# Substitutions in a nanobody against a Priestia DUF5082 protein

Target, a DUF5082 domain-containing protein from Priestia: MNEMFVAHLYTQVKQAHEDIQQLTTSKNTLTEVKGELERAKEKVKESELTSATWSGSLAVGFEDIRTAMLDEYDDLLTRQLTDALTTIDAKITALQSDIQGMERAIKMQEDEAKDKV

Starting binder, a 116-residue nanobody: QLQLVESGGGLVQAGGSLRLSCTASGSILFAGWFRQGPGKEREFVAFITWSGLTTYYADSVKGRFTISRDNAKNTLYLQMNSLKSEDTAVYYCAADALDDDPPPVWGKGTRVTVSS

Computed backbone of the complex, before any changes:
Amino acid sequence: MNEMFVAHLYTQVKQAHEDIQQLTTSKNTLTEVKGELERAKEKVKESELTSATWSGSLAVGFEDIRTAMLDEYDDLLTRQLTDALTTIDAKITALQSDIQGMERAIKMQEDEAKDKV
Amino acid sequence: QLQLVESGGGLVQAGGSLRLSCTASGSILFAGWFRQGPGKEREFVAFITWSGLTTYYADSVKGRFTISRDNAKNTLYLQMNSLKSEDTAVYYCAADALDDDPPPVWGKGTRVTVSS
């Protein structure tokens, strides 16, 4: 009987379930943050004020740069949040597969022990 | 169904190194190495999870043996360094299929002999 190995697997299964719970909580929080950012961006677009006093070529250049920077910032932030959520999902899937494998390894060792009288 | 073939066994001097391979006919859920020395029961050697993030070693081999896997090749490895005469055994891989629920299967084994 590989008692130390089996005991380790039981501990690792428990840890993996706790990790999945923590990752699920993080996923839910990040999903809410992403939604809030998307709604906040829409509100800024709706309430954006146009300044008629800035009509020179320099003022147009600054507004073009500002708009490009805001668009690039929003795209980057959205991509980072999407990448984080994708990474969390991949980690949860890997942990679920690891739990299944460890539970089957435990059963294999317990069945081998039962074959010994 | 799932088929496992070990390779890389042989005769090696104490202090030497050897790399075992276990090639599976399909995707592997969990994988481990076990060994059976002369007149002894089969004992655990090393274990690796599907993700590769969790490994575990028997105390007798910790620091000397390294388990790894290549899921793209369906292959499990055991790097054995600083071999001792007590490492002499038939080494078996054990694995379970990723997409089915049959019991885990064993390879046929590969012999490792460590001479003094």

The site is almost entirely helical and draws on both ends of the target chain. One stretch presents F5, H8, L9 and Q12, and the other presents D98, G101, M102, R104, A105 and M108, mixing hydrophobic surface with polar and charged groups.

All structures and binding effects here are computed rather than measured. Residues are numbered sequentially along each chain, without an antibody numbering scheme. Each candidate is built from and compared with the parent sequence, the best design so far, and its substitutions carry forward only if it ranks higher.

## D100L

D100L on the binder leaves predicted binding flat against the parent sequence. Aspartate and leucine both merely graze target R104, so the charge here seems to matter little.

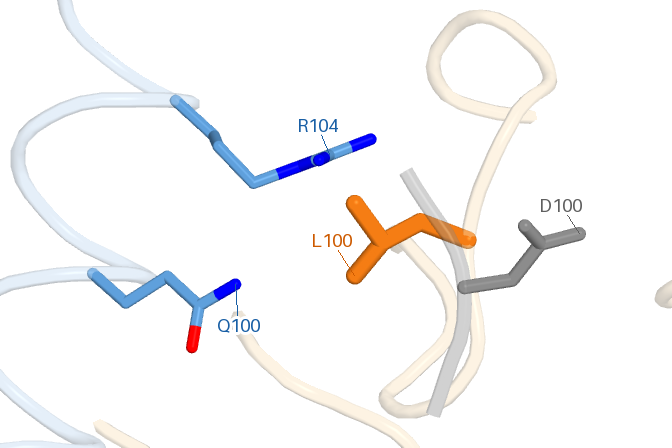
Binder D100L beside target Q100 and R104, with the old side chain gray, the new one orange and target residues blue. Here and below, any dashes link polar atoms that lie close in one sampled model; some don't hold up in repeat predictions, and the text doesn't count them.

## F47K

Following F47K, the binder is predicted to bind far more weakly. Binder F47 rests against target F5, L9 and M102, whereas the lysine candidate cannot be placed reliably. Burying a charge in this hydrophobic patch is probably costly.

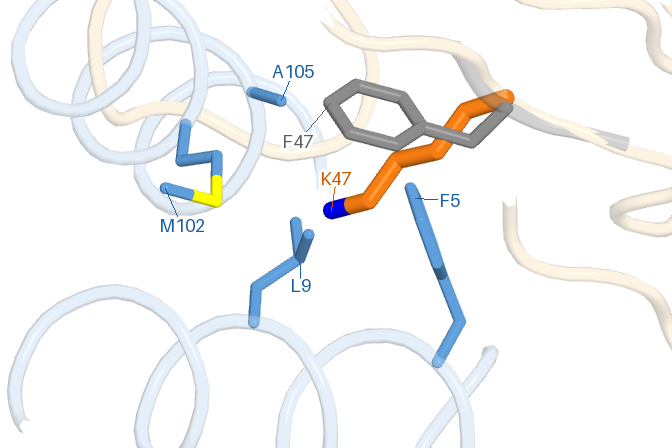
Binder F47K, laid onto the parent's pose, with target F5, L9, M102 and A105.

## W50R

W50R makes the binder bind better in the model, and the candidate becomes the parent sequence. Arginine gives up tryptophan's packing against target A94 and S97 but keeps the backbone hydrogen bond to target D98. A positive charge may suit the surroundings of that aspartate, although no salt bridge appears.

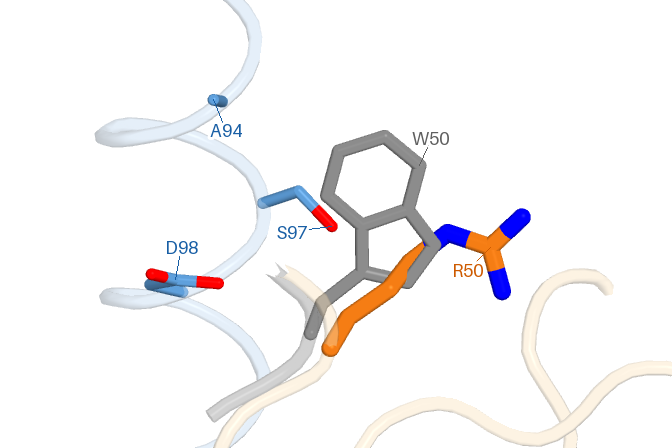
Binder W50R with target A94, S97 and D98.

## F30A and T54I

F30A with T54I is expected to leave binding about as it is. Binder F30 covers target G101, R104, A105 and M108, while alanine reaches only G101. Binder F34 also loses target M108, and binder D96 and D101 lose their salt bridges to target R104. Isoleucine at binder position 54 keeps target Q12 and adds M102. With so much lost, the contacts do not readily explain the neutral result.

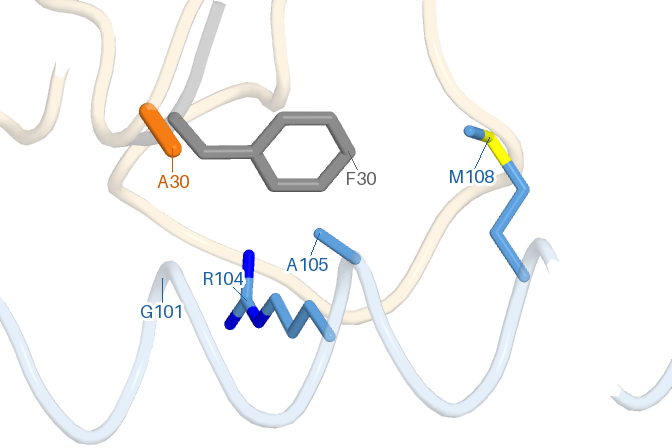
Binder F30A with target G101, R104, A105 and M108.

## T49I and D96F

T49I and D96F on the binder send predicted binding far below that of the parent sequence, and no dependable pose emerges. Binder T49 hydrogen-bonds to target D98 and lies against M102, while binder D96 forms a salt bridge with target R104. Neither hydrophobic replacement can supply the polar interaction it removes, so either or both could be responsible.

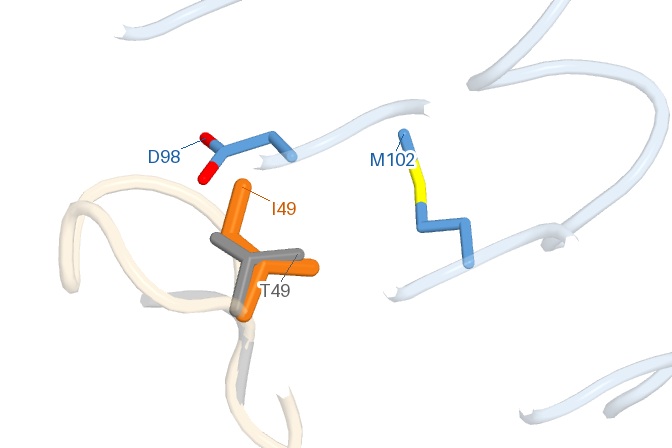
Binder T49I, laid onto the parent's pose, with target D98 and M102.

## F47Y and T54I

Following F47Y and T54I, the modelled binding is weaker. Tyrosine keeps target F5 and L9 and gains packing and a hydrogen bond with H8, but loses M102 and A105. Binder I54 again adds target M102, and binder F30 exchanges target R104 for F5. The new hydrogen bond may be a poor trade for a ring that spans both stretches of the site.

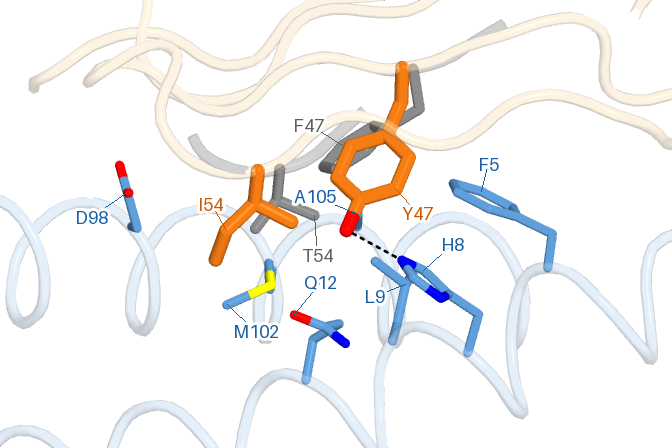
Binder F47Y and T54I with target F5, H8, L9, Q12, D98, M102 and A105.

## Y56I

Y56I makes the computed binding better and joins W50R in the parent sequence. Tyrosine lies against target M4, F5 and H8. Isoleucine leaves M4, keeps F5 and H8, and reaches L9 and Q12. The compact, branched side chain appears to fit this helical face better than the ring.

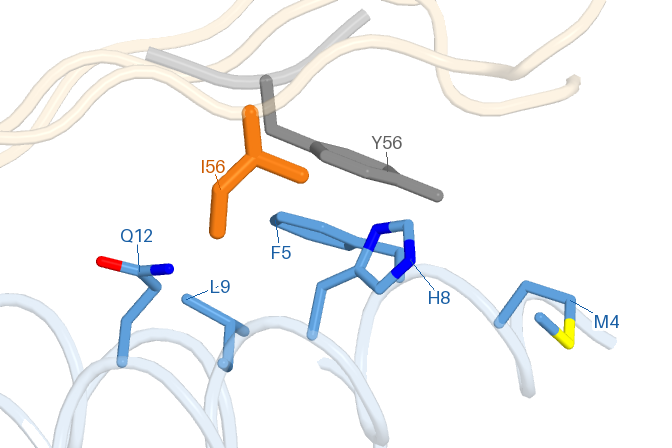
Binder Y56I with target M4, F5, H8, L9 and Q12.

## P104M

P104M is expected to weaken binding. Both side chains touch target M108, which binder D96 now also reaches. However, binder P102 loses its backbone hydrogen bond to target R104, and binder L29 loses target Q100. Proline restricts the backbone, so it may help hold this loop in shape.

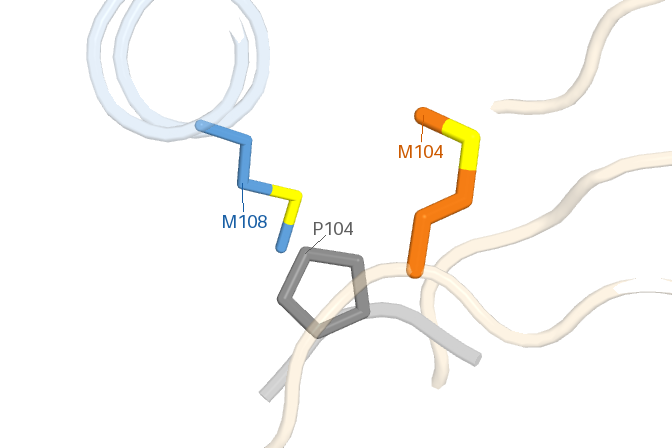
Binder P104M with target M108.

## T54I

T54I alone leaves predicted binding level with the parent sequence. Isoleucine keeps threonine's contact with target Q12 and adds M102, to no evident benefit. This suggests that F47Y caused the decline when the two were paired, although the parent sequence has since changed.

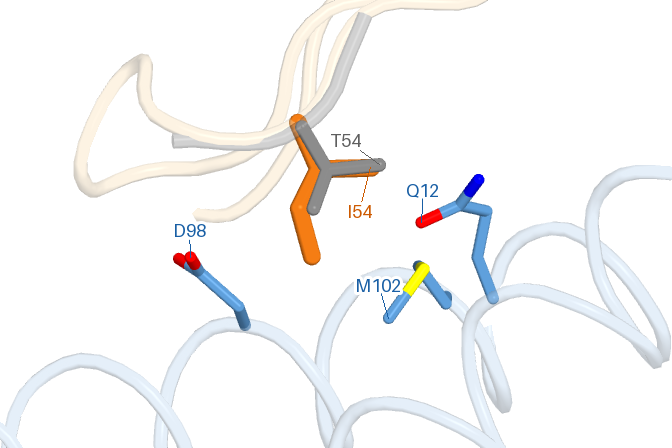
Binder T54I with target Q12, D98 and M102.

## I28M and D96G

Following I28M and D96G, the binder is predicted to bind more strongly, and both substitutions carry forward. Binder position 28 makes no consistent target contact before or after. Glycine at position 96 gives up the salt bridge and only brushes target R104, but binder A97 gains a backbone hydrogen bond to that arginine. Glycine may let the loop settle around it, though neither substitution is tested alone.

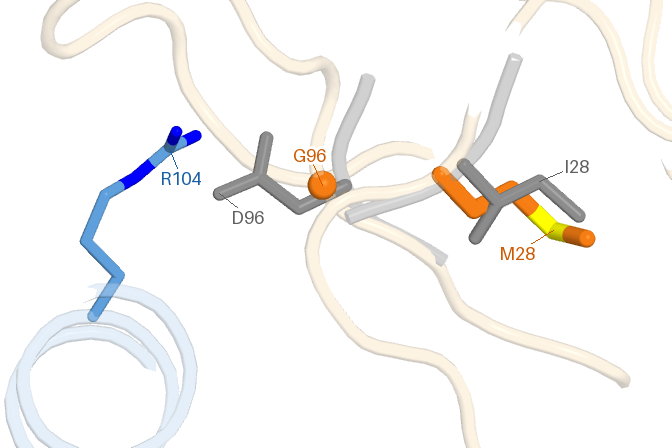
Binder D96G and I28M with target R104.

## I56Y

I56Y makes the binder bind far worse in the model. The restored tyrosine regains target M4 at the expense of L9 and Q12, and binder R50 loses a hydrogen bond to target S97. The reversal supports the preference for isoleucine in a second sequence background.

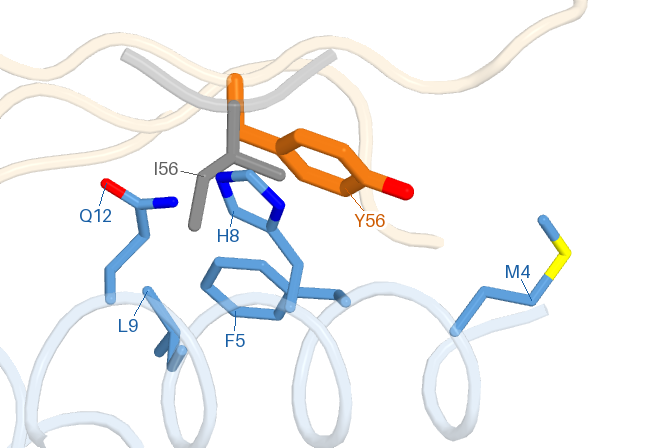
Binder I56Y with target M4, F5, H8, L9 and Q12.

## F30I and T49Y

F30I with T49Y is expected to weaken binding greatly, leaving the pose uncertain. The candidate removes both the ring over target G101, R104, A105 and M108 and the threonine that hydrogen-bonds to target D98. Since an earlier pair tolerated alanine at binder position 30, crowding by Y49 is the likelier cause, but this remains an inference.

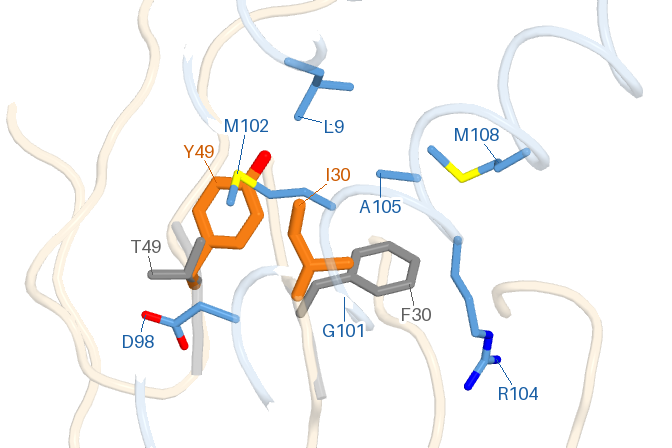
Binder F30I and T49Y, laid onto the parent's pose, with target L9, D98, G101, M102, R104, A105 and M108.

## S51R and P104V

S51R and P104V on the binder bring predicted binding sharply down from the parent sequence, with no trustworthy pose. Binder S51 hydrogen-bonds to target D98 through both backbone and side chain, an arrangement that may leave no room for arginine. Valine also replaces the proline against target M108, so the effects cannot be separated.

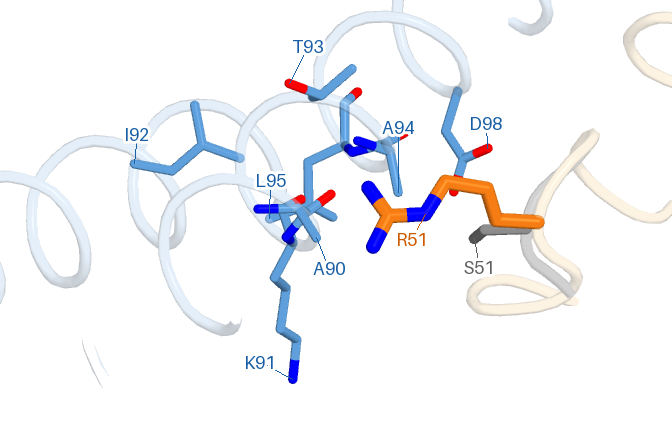
Binder S51R, laid onto the parent's pose, with target A90, K91, I92, T93, A94, L95 and D98.

## G96L

Following G96L, the computed binding is far weaker, and the complex cannot be modelled with confidence. Glycine scarcely contacts target R104, so its value may lie in flexibility or the space it leaves. Aspartate is workable here, while the leucine and phenylalanine candidates both fare badly, suggesting that hydrophobic bulk disturbs the loop.

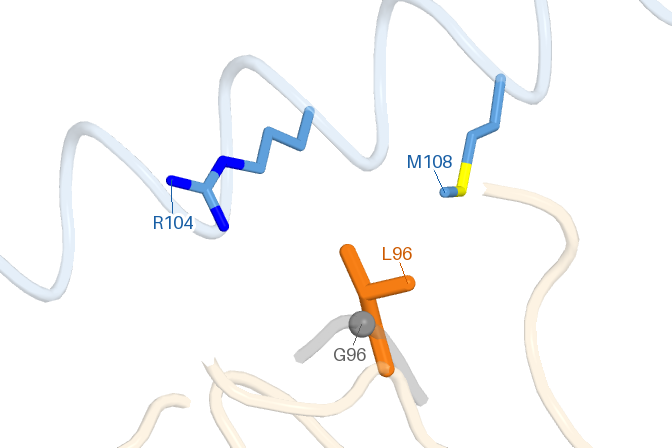
Binder G96L with target R104 and M108.

## S51K and T54L

S51K with T54L makes predicted binding far worse and yields no reliable placement. Lysine removes the serine hydroxyl that bonds to target D98, and leucine replaces the threonine against target Q12. Because binder position 54 tolerates isoleucine, suspicion falls mainly on the lysine.

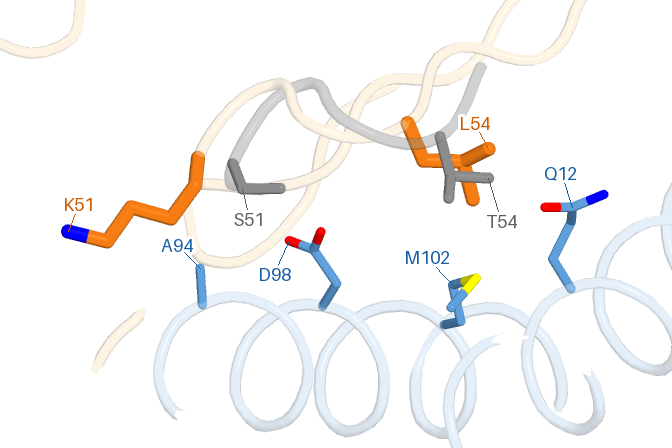
Binder T54L and S51K with target Q12, A94, D98 and M102.

## S51K

S51K alone is expected to weaken binding greatly. The binder takes a different pose, in which its K51 forms a salt bridge with target D75 and sits near the like charge of target R79. The serine's hydrogen bonds to target D98 are gone. A short hydroxyl apparently suits that position in a way that a long, positive side chain does not.

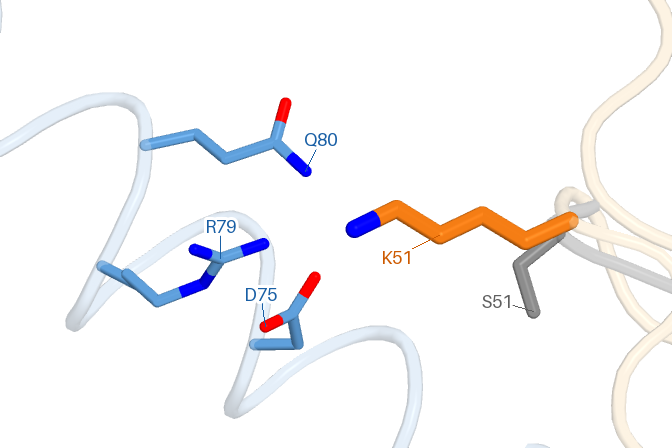
Binder S51K, with the old binder laid onto the new pose, beside target D75, R79 and Q80.

## The design with I28M, W50R, Y56I and D96G

The best design overall is: QLQLVESGGGLVQAGGSLRLSCTASGSMLFAGWFRQGPGKEREFVAFITRSGLTTIYADSVKGRFTISRDNAKNTLYLQMNSLKSEDTAVYYCAAGALDDDPPPVWGKGTRVTVSS

It is predicted to bind far better than the starting binder, and its interface is modelled with confidence.

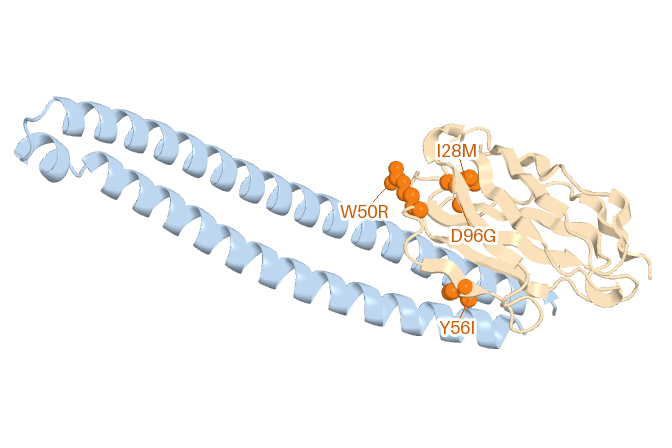
The whole final complex, with the target pale blue, the binder pale orange and the side chains that differ from the start as orange spheres.

## What this target wants from a binder

The predictions favor hydrophobic side chains against target F5 and L9: phenylalanine at binder position 47, which also reaches target M102 and A105, and isoleucine at 56. They disfavor lysine at 47, tyrosine at 56 and probably tyrosine at 47.

At target D98, they favor the small hydrogen-bonding binder residues T49 and S51, with arginine rather than tryptophan between them. Every candidate with a larger residue at 49 or 51 ranks far lower, although only S51K is isolated.

Around target R104 and M108, they favor glycine at binder position 96, introduced alongside M28, and proline at 104. In this loop, binder A97, D99 and P102 make backbone hydrogen bonds to target R104, and large hydrophobic residues at 96 are best avoided. Binder F30 packs broadly nearby, yet alanine is tolerated there alongside T54I. Isoleucine at binder position 54 and leucine at 100 bring no predicted gain.